Antibody Fv variants against the UPF0122 protein DCF49_09685

The binder covers a mostly helical surface of DCF49_09685, a UPF0122 protein from Lachnospiraceae. This surface mixes many acidic side chains with aliphatic and aromatic ones and a few positive charges.

Target sequence: MEKIVEQGLLYDFYGSLLTRHQQEIYEKVVYENLSLNEIAENEGISKQAVHDLVKRCTAIMRSYEEKLGMIRRFSRIRESAARLKKLASLDAVPDRMAQRLTEIAEEICADLES

Starting antibody Fv: VH: EVQLVQSGAEVKKPGASVKVSCKASGYTFTSRFMHWVRQAPGQGLEWIGGIDPSSGRAFYRRKFQGRVTMTADTSTSTVYMELSSLRSEDTAVYYCARLLGIGRRAFDYWGQGTLVTVSS VL: DVQVTQSPSSLSASVGDRVTITCRSSQSLKLYYGFIPLSWYLHKPGKAPQLLIYEASKRASGVPDRFSGSGSGTDFTLTISSLQPEDFATYYCQQIVGGLATFGQGTKVEIK

Predicted starting complex, target first:
């Protein structure tokens, strides 16, 4: 079950780099929760072929994360922005400065998600 | 300001279809997935499916496979959900909901809801 | 089928009370790069649902400090530290695993 959480996250960041056919199959597994048998019947291939395709796509996307680190960097920047907002809420920080720091943190997050 | 504005209430007979629209504004329409959630009277929230407006590819909860179609029109920034072969148990308020950013799995903005009533 | 279960299904409380609602996932929600796909919503009749908490513990923009979320693994909690008149509503937890969104059955918080 933890594997499906990883697969969904990998697909969010790297799914666009898969072929159209790979995307169609992978989405049926991770978004539609179809069984391997249902997918195999729909595609006219064996259940093992579906399993092997999904496994290969997962490995490809893991390789992209190993090389590019987009998920790791996105997470780190979001955590840094969260820490900036927490720091801005300290009593020693003047209210005007706290507002500016929070705005910068929110801008960083918005840029990452645009 | 982000807004999701849905089409008005619908009354349908069993066996008919309904198509609900959700017009998005205040953000880049293709940057976020749009999902549909419904609530039948006396029931909780039920997820139906979602669509990636940038690719036009939709995905549906198994329960709705074969009865639901979601489409997106980027020229009008509008998502549509069509539910066919309506039954009385499909009576519900239908919401569109925007997915919060890549990697975040929550719905940050919701439409006002569209009541669909299925009665004979 | 992946499910989330809320407790209690309903409760009665007064303004000023501390309210705690729990959510249990049928599966452990793994912390992949710090992402926890568990969120909380407030829903009033005739209104759209409102996001309160995402990633188990992070307050959405504009949500008052009296709302907090905690938990990990399978067990998660929404706490309202001092209930206000506008907080009488139904609360839902939700998970999204591999794109599949599942809501809890809801917890109705009623005025005593």
């Amino acid at each position: 079950m933890e594997k499906i959480v990883e697969q969904g996250l990998l697909y969010d960041f790297y799914g666009s780099l898969l072929t159209r056919h790979q995307q169609e199959i992978y989405e049926k597994v991770v978004y539609e929760n179809l069984s391997l048998n249902e997918i195999a019947e729909n595609e006219g291939i064996s259940k093992q072929a579906v399993h092997d395709l999904v496994k290969r796509c997962t490995a490809i996307m893991r390789s992209y994360e190993e090389k590019l680190g987009m998920i790791r960097r996105f997470s780190r920047i979001r955590e840094s922005a969260a820490r900036l907002k927490k720091l801005a809420s300290l009593d020693a920080v003047p209210d005007r400065m706290a507002q500016r720091l929070t705005e910068i943190a929110e801008e960083i997050c918005a840029d990452l998600e645009s | 300001e982000v807004q999701l504005v849905q089409s008005g209430a619908e009354v349908k007979k069993p066996g008919a279809s309904v198509k609900v629209s959700c017009k998005a504004s205040g953000y880049t329409f293709t940057s976020r997935f749009m999902h549909w959630v419904r609530q039948a009277p006396g029931q909780g929230l039920e997820w139906i499916g979602g669509i990636d407006p940038s690719s036009g590819r939709a995905f549906y909860r198994r329960k709705f496979q074969g009865r639901v179609t979601m489409t997106a029109d980027t020229s009008t920034s509008t998502v549509y959900m069509e539910l066919s072969s309506l039954r009385s148990e499909d009576t519900a308020v239908y919401y569109c909901a925007r997915l919060l950013g890549i990697g975040r799995r929550a719905f940050d903005y919701w439409g006002q809801g569209t009541l669909v009533t299925v009665s004979s | 089928d992946v499910q989330v279960t809320q407790s209690p299904s309903s409760l009665s409380a007064s303004v000023g009370d501390r309210v705690t609602i729990t959510c249990r996932s049928s599966q452990s929600l793994k912390l992949y790069y710090g992402f926890i796909p568990l969120s909380w919503y407030l829903h009033k009749p005739g209104k759209a649902p409102q996001l309160l908490i995402y990633e188990a513990s992070k307050r959405a923009s504009g949500v008052p400090d009296r709302f907090s979320g905690s938990g990990s693994g399978t067990d998660f909690t929404l706490t309202i530290s001092s209930l206000q008149p506008e907080d009488f509503a139904t609360y839902y937890c939700q998970q999204i695993v591999g794109g599949l969104a599942t809501f809890g059955q809801g917890t109705k918080v009623e005025i005593k």

Every structure here, and every gain, loss or tie in binding, is a computational estimate rather than a measurement. Residues are numbered sequentially along each chain, without an antibody numbering scheme. Binder residues are marked heavy-chain or light-chain, and each variant is built on the working design, the best one so far.

1. Light-chain p.Lys58Arg exchanges one positive residue for another in CDR-L2, where the lysine lies near the similarly charged target Arg78. Computed against the starting design, the edit is positive for binding. The arginine still faces a like charge, but it now rests against target Arg78. Flat guanidinium groups can stack despite their charge, which may explain the gain. This variant becomes the working design.

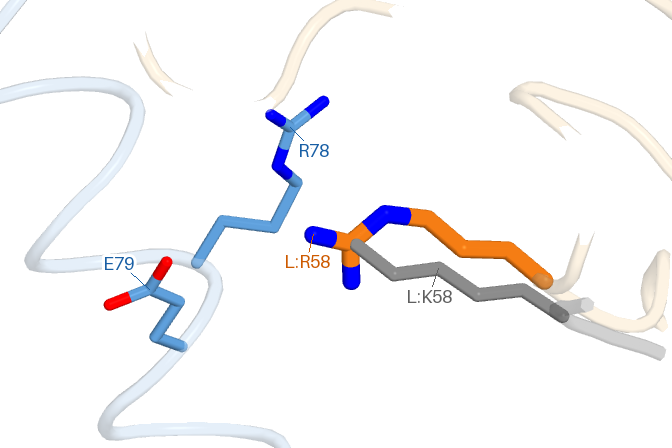
Light-chain p.Lys58Arg beside target Arg78 and Glu79, with the old side chain in gray, the new one in orange and target residues in blue. Here and below, any dashes link polar atoms that lie close in one sampled model; a bond that most other predictions lack is treated as absent in the text.

2. Heavy-chain p.Arg57Tyr replaces a CDR-H2 arginine that forms a salt bridge with target Glu27. The prediction flags a possible large loss of affinity. The variant cannot be placed reliably on the target, so its contacts are unknown. A neutral ring cannot pair with a carboxylate as arginine does, and that is a plausible cause. The arginine stays.

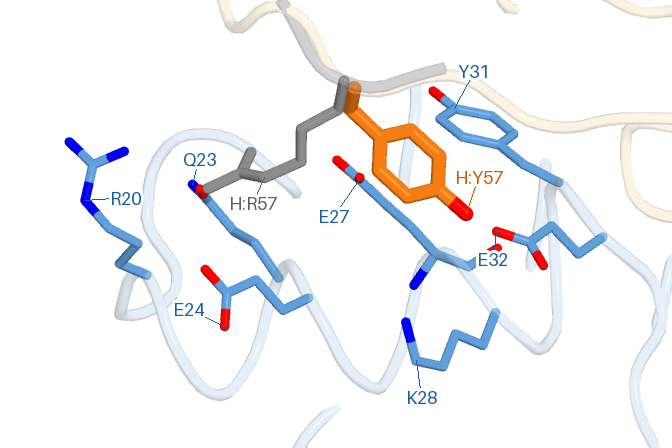
Heavy-chain p.Arg57Tyr laid onto the earlier design's pose, near target Gln23, Glu27, Lys28 and Glu32.

3. Light-chain p.Gly34Tyr puts a large ring in CDR-L1, where glycine only grazes target Ser75 and Arg78. Set against the working design, the variant's predicted binding is far inferior. No dependable model of the complex emerges. The site may lack room for a ring, or the loop may need a backbone shape that glycine adopts easily. The edit is dropped.

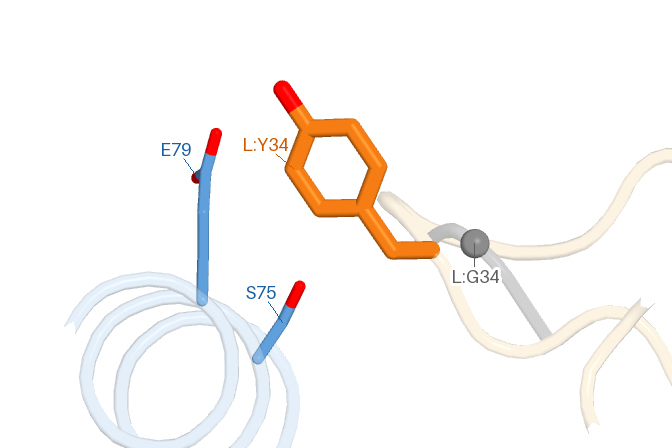
Light-chain p.Gly34Tyr with target Ser75 and Glu79.

4. Light-chain p.Val97Gln alters a CDR-L3 valine that sits against target Ile4. With this edit, modelled binding goes down sharply. The binding arrangement is too uncertain to read new contacts from it. A longer, polar side chain is probably a poor substitute for a compact hydrophobic one beside an isoleucine. The valine is retained.

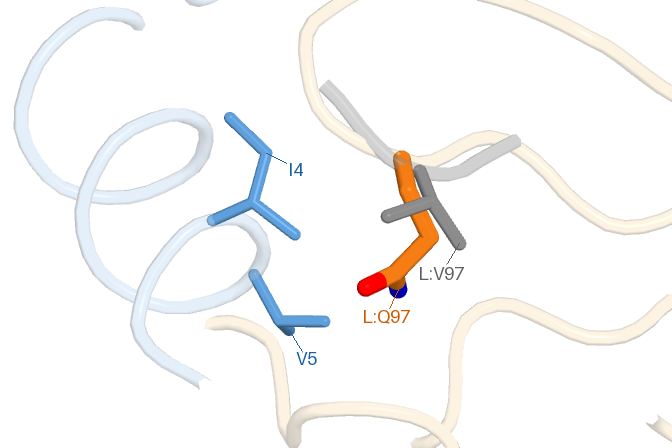
Light-chain p.Val97Gln laid onto the earlier design's pose, with target Ile4 and Val5.

5. Heavy-chain p.Ser55Arg changes a CDR-H2 serine that has no consistent contact with the target. Against the working design, the computed outcome is positive for binding. The arginine forms a salt bridge with target Glu27, and its reach and charge likely account for the gain. Elsewhere, light-chain Tyr32 trades contact with target Leu9 for contact with Val5 and a hydrogen bond to the Glu2 backbone. The edit is carried forward.

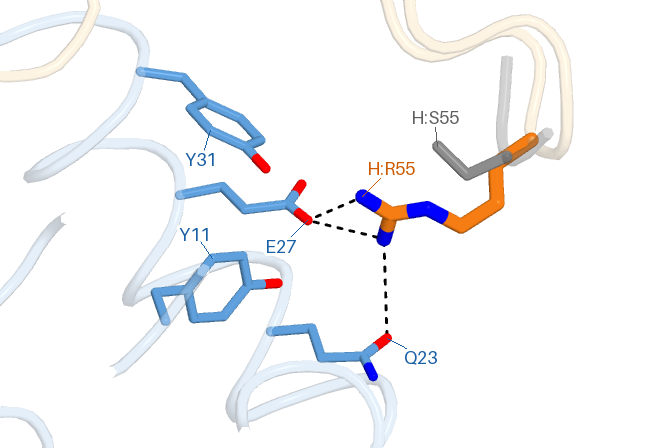
Heavy-chain p.Ser55Arg with target Tyr11, Gln23, Glu27 and Tyr31.

6. Heavy-chain p.Gly103Gln adds a side chain to a CDR-H3 glycine that brushes target Leu9 and Asp12. The prediction points to little or no change in affinity. Glutamine makes only glancing contact with target Asp12, and some light-chain contacts lapse elsewhere. The position seems to accommodate the extra atoms without putting them to use. The working design keeps glycine.

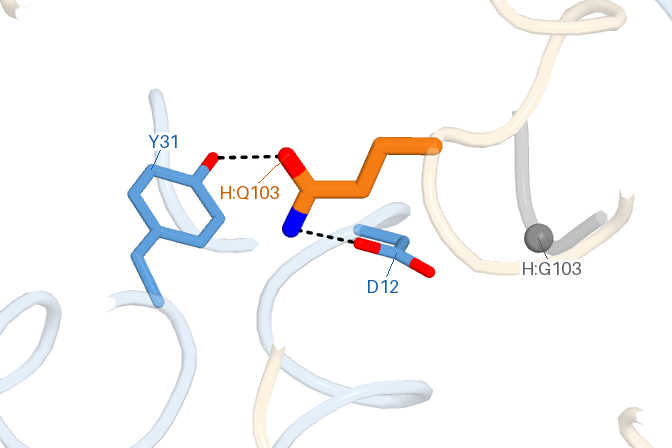
Heavy-chain p.Gly103Gln near target Asp12 and Tyr31, with the old binder laid onto the new pose.

7. Heavy-chain p.Arg55Lys returns to the CDR-H2 arginine now paired with target Glu27. Set beside the working design, this variant is about equal in predicted binding. Lysine preserves the salt bridge and adds a hydrogen bond to target Gln23, while heavy-chain Ile102 loses contact with target Asp12. Taken with the serine comparison, this suggests that a long, positive side chain of either kind serves here. Arginine remains.

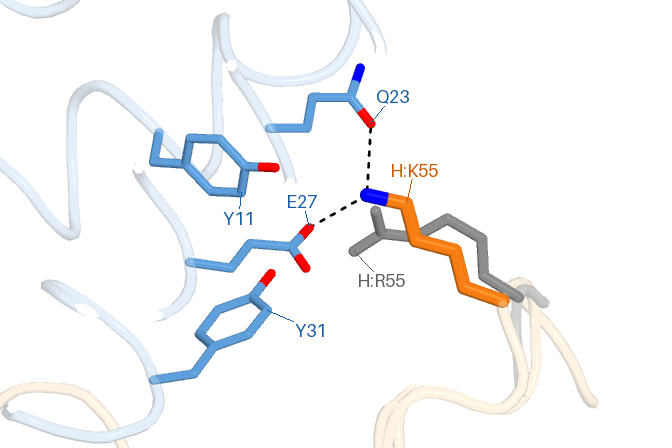
Heavy-chain p.Arg55Lys with target Tyr11, Gln23, Glu27 and Tyr31.

8. Light-chain p.Phe35Tyr adds a hydroxyl to a CDR-L1 ring nestled among target Leu9, Phe13, Ile71, Phe74 and Arg78. Modelled binding essentially stays put. Tyrosine keeps most of that packing, touches target Ser75 in place of Phe74, and hydrogen-bonds to Arg78. Meanwhile, the light-chain CDR-L3 backbone loses hydrogen bonds to target Asn33, so gains and losses may cancel. The edit is not adopted.

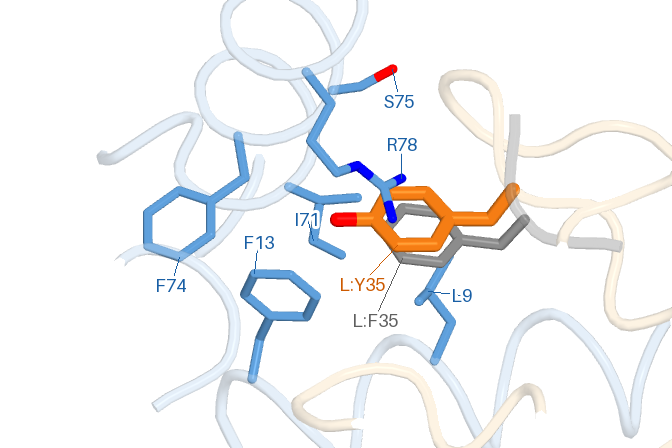
Light-chain p.Phe35Tyr among target Leu9, Phe13, Ile71, Phe74, Ser75 and Arg78.

9. Heavy-chain p.Arg105Leu replaces a CDR-H3 arginine that forms a salt bridge with target Asp12. Computed against the working design, the result is negative for binding. Leucine finds no lasting contact with the target. The missing charge pair is the likeliest reason, although light-chain contacts also shift. The arginine is kept.

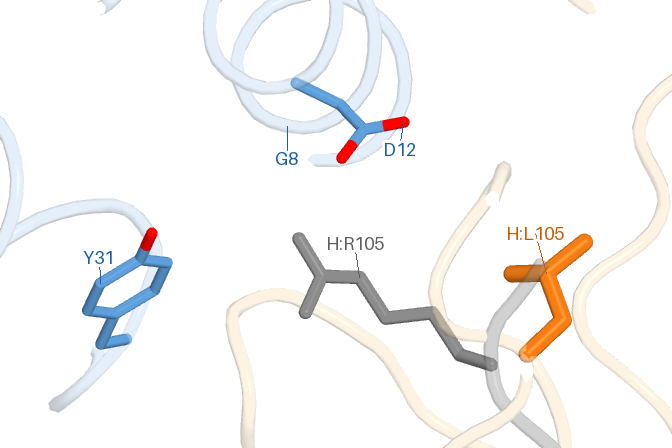
Heavy-chain p.Arg105Leu with target Gly8, Asp12 and Tyr31.

10. Heavy-chain p.Arg104Leu makes the same exchange one position earlier. This arginine lies against target Phe74 and Glu113, forms a salt bridge with the latter, and sits close to target Arg78. The prediction flags a possible large gain in affinity. Leucine still contacts target Phe74 and Glu113, and light-chain Tyr54 gains a hydrogen bond to that glutamate. Keeping the packing while relieving repulsion from target Arg78 probably outweighs the lost salt bridge, a reminder to judge a charged residue by all its neighbors. The edit joins the working design.

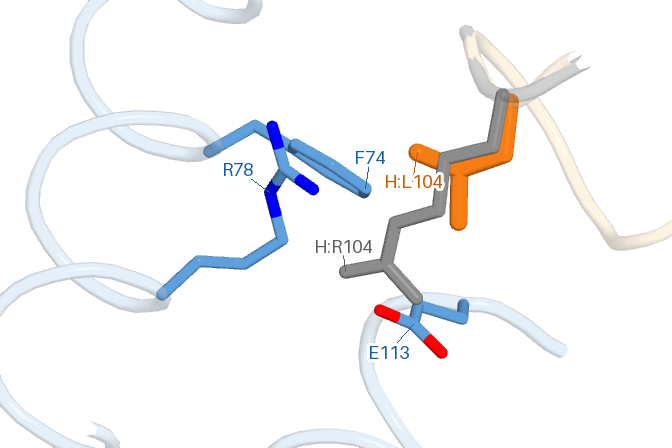
Heavy-chain p.Arg104Leu with target Phe74, Arg78 and Glu113.

11. Light-chain p.Tyr33Trp enlarges a CDR-L1 ring that contacts target Glu65, Ile71 and Arg72. The tyrosine also hydrogen-bonds to target Glu65 and, through its backbone, to Ser75. In predicted binding, the variant is hard to distinguish from the working design. Tryptophan extends the packing to target Glu6, Leu9 and Leu10 but gives up the Glu65 hydrogen bond, and light-chain Leu100 loses its backbone bond to target Asn33. Broader packing may simply offset the lost polar contacts. Tyrosine stays.

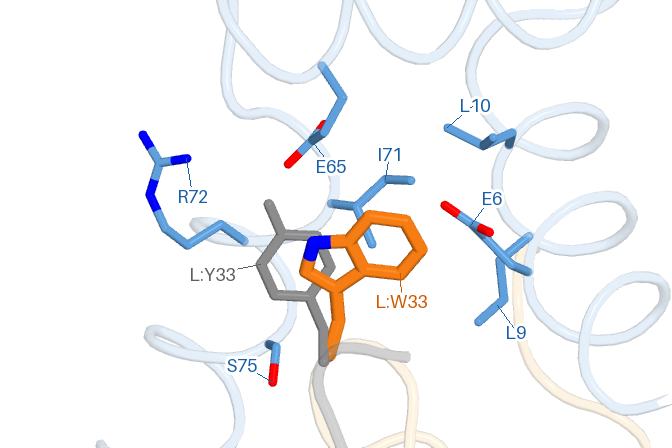
Light-chain p.Tyr33Trp with target Glu6, Leu9, Leu10, Glu65, Ile71, Arg72 and Ser75.

12. Light-chain p.Phe35Thr puts a small, polar residue in place of the ring that contacts target Leu9, Ile71, Phe74 and Arg78. Expected binding goes down steeply. Threonine reaches only target Leu9, and other contacts rearrange, including those around target Glu113. Since tyrosine is tolerated here, this largely hydrophobic patch appears to need the bulk of a ring. Phenylalanine is retained.

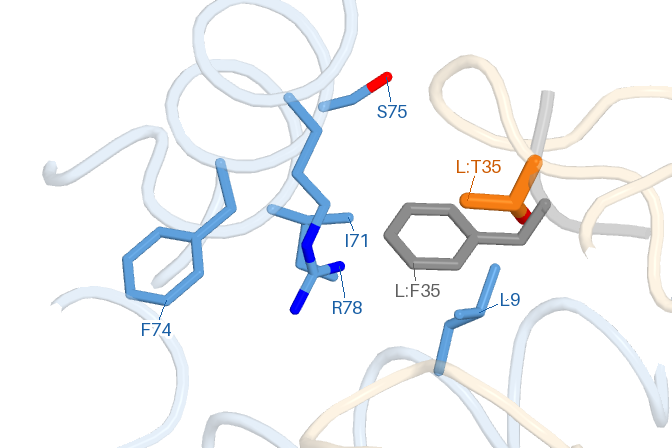
Light-chain p.Phe35Thr with target Leu9, Ile71, Phe74, Ser75 and Arg78.

13. Heavy-chain p.Leu104Lys places a positive charge where the CDR-H3 leucine rests against target Phe74 and Glu113. Relative to the working design, the computed outcome is strongly negative for binding. Lysine holds no stable target contact, and hydrogen bonds from the light chain to target Glu113 and Asn33 are lost. Both lysine and arginine trail leucine, which suggests that this site near target Arg78 prefers an uncharged, hydrophobic side chain. Leucine remains.

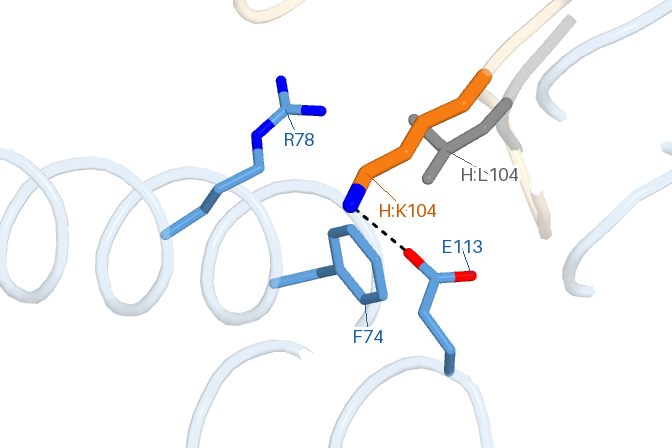
Heavy-chain p.Leu104Lys with target Phe74, Arg78 and Glu113.

14. Heavy-chain p.Phe59Tyr adds a hydroxyl to the CDR-H2 ring that lies against target Tyr31. The prediction marks the edit as roughly neutral for affinity. Tyrosine maintains that contact and also touches target Glu32. The ring common to both residues probably supplies what matters, and the working design is unchanged.

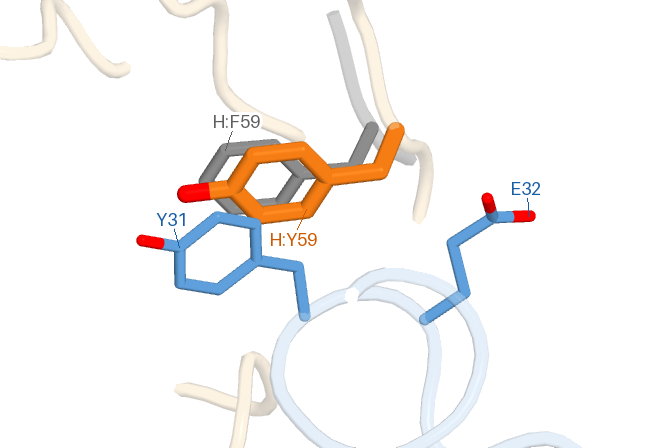
Heavy-chain p.Phe59Tyr with target Tyr31 and Glu32.

15. Heavy-chain p.Phe33Leu substitutes an aliphatic side chain for a CDR-H1 ring that also meets target Tyr31. Set against the working design, the variant's predicted binding is inferior. Leucine still touches target Tyr31, and heavy-chain Arg105 gains a hydrogen bond to the backbone of target Gly8, so the contacts do not explain the decline. Ring-to-ring packing may simply fit better. The edit is dropped.

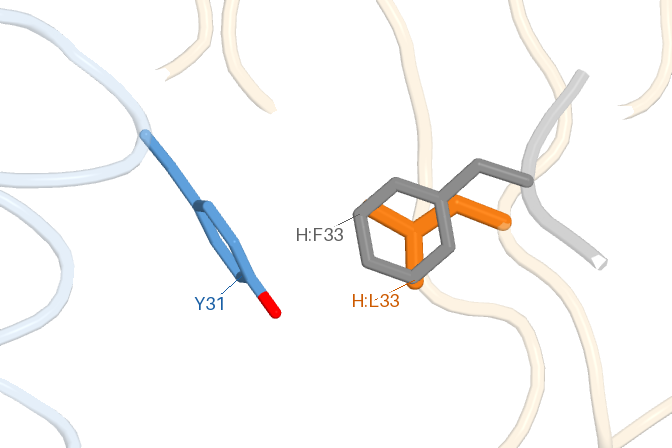
Heavy-chain p.Phe33Leu with target Tyr31.

The best design overall carries light-chain p.Lys58Arg, heavy-chain p.Ser55Arg and heavy-chain p.Arg104Leu. It is predicted to bind far better than the start, and its interface is modelled with confidence.

Final sequence: VH: EVQLVQSGAEVKKPGASVKVSCKASGYTFTSRFMHWVRQAPGQGLEWIGGIDPSRGRAFYRRKFQGRVTMTADTSTSTVYMELSSLRSEDTAVYYCARLLGIGLRAFDYWGQGTLVTVSS VL: DVQVTQSPSSLSASVGDRVTITCRSSQSLKLYYGFIPLSWYLHKPGKAPQLLIYEASRRASGVPDRFSGSGSGTDFTLTISSLQPEDFATYYCQQIVGGLATFGQGTKVEIK

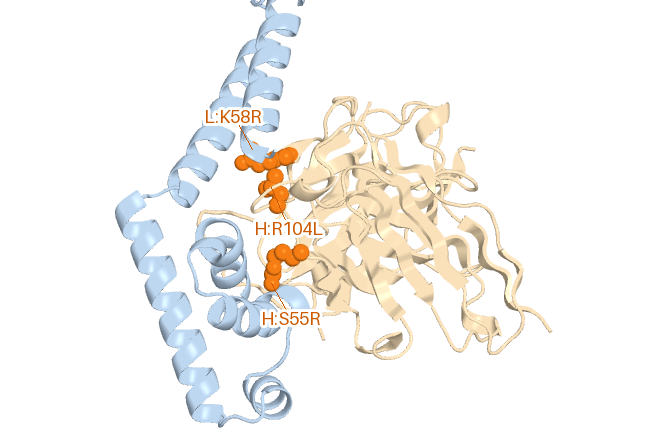
The whole final complex, with the target in pale blue, the binder in pale orange and side chains that differ from the start as orange spheres.

Against this target, the predictions favor long, positive side chains facing the acidic residues: arginine or lysine at heavy-chain 55 and arginine at heavy-chain 57 for target Glu27, and arginine at heavy-chain 105 for target Asp12. Near target Arg78, the preference depends on position. Heavy-chain 104 does best with hydrophobic leucine against target Phe74, while light-chain 58 does better with arginine than lysine.

Aromatic rings carry much of the modelled packing. Light-chain 35 takes phenylalanine or tyrosine on the patch around target Leu9 and Ile71, and light-chain 33 takes tyrosine or tryptophan beside it. Target Tyr31 is best met by phenylalanine at heavy-chain 33, with phenylalanine or tyrosine at heavy-chain 59. The predictions argue against a positive charge at heavy-chain 104, removing the charge at heavy-chain 57 or 105, and giving up the ring at light-chain 35 or heavy-chain 33. They also favor keeping glycine rather than a bulky ring at light-chain 34, and compact, nonpolar valine rather than glutamine at light-chain 97.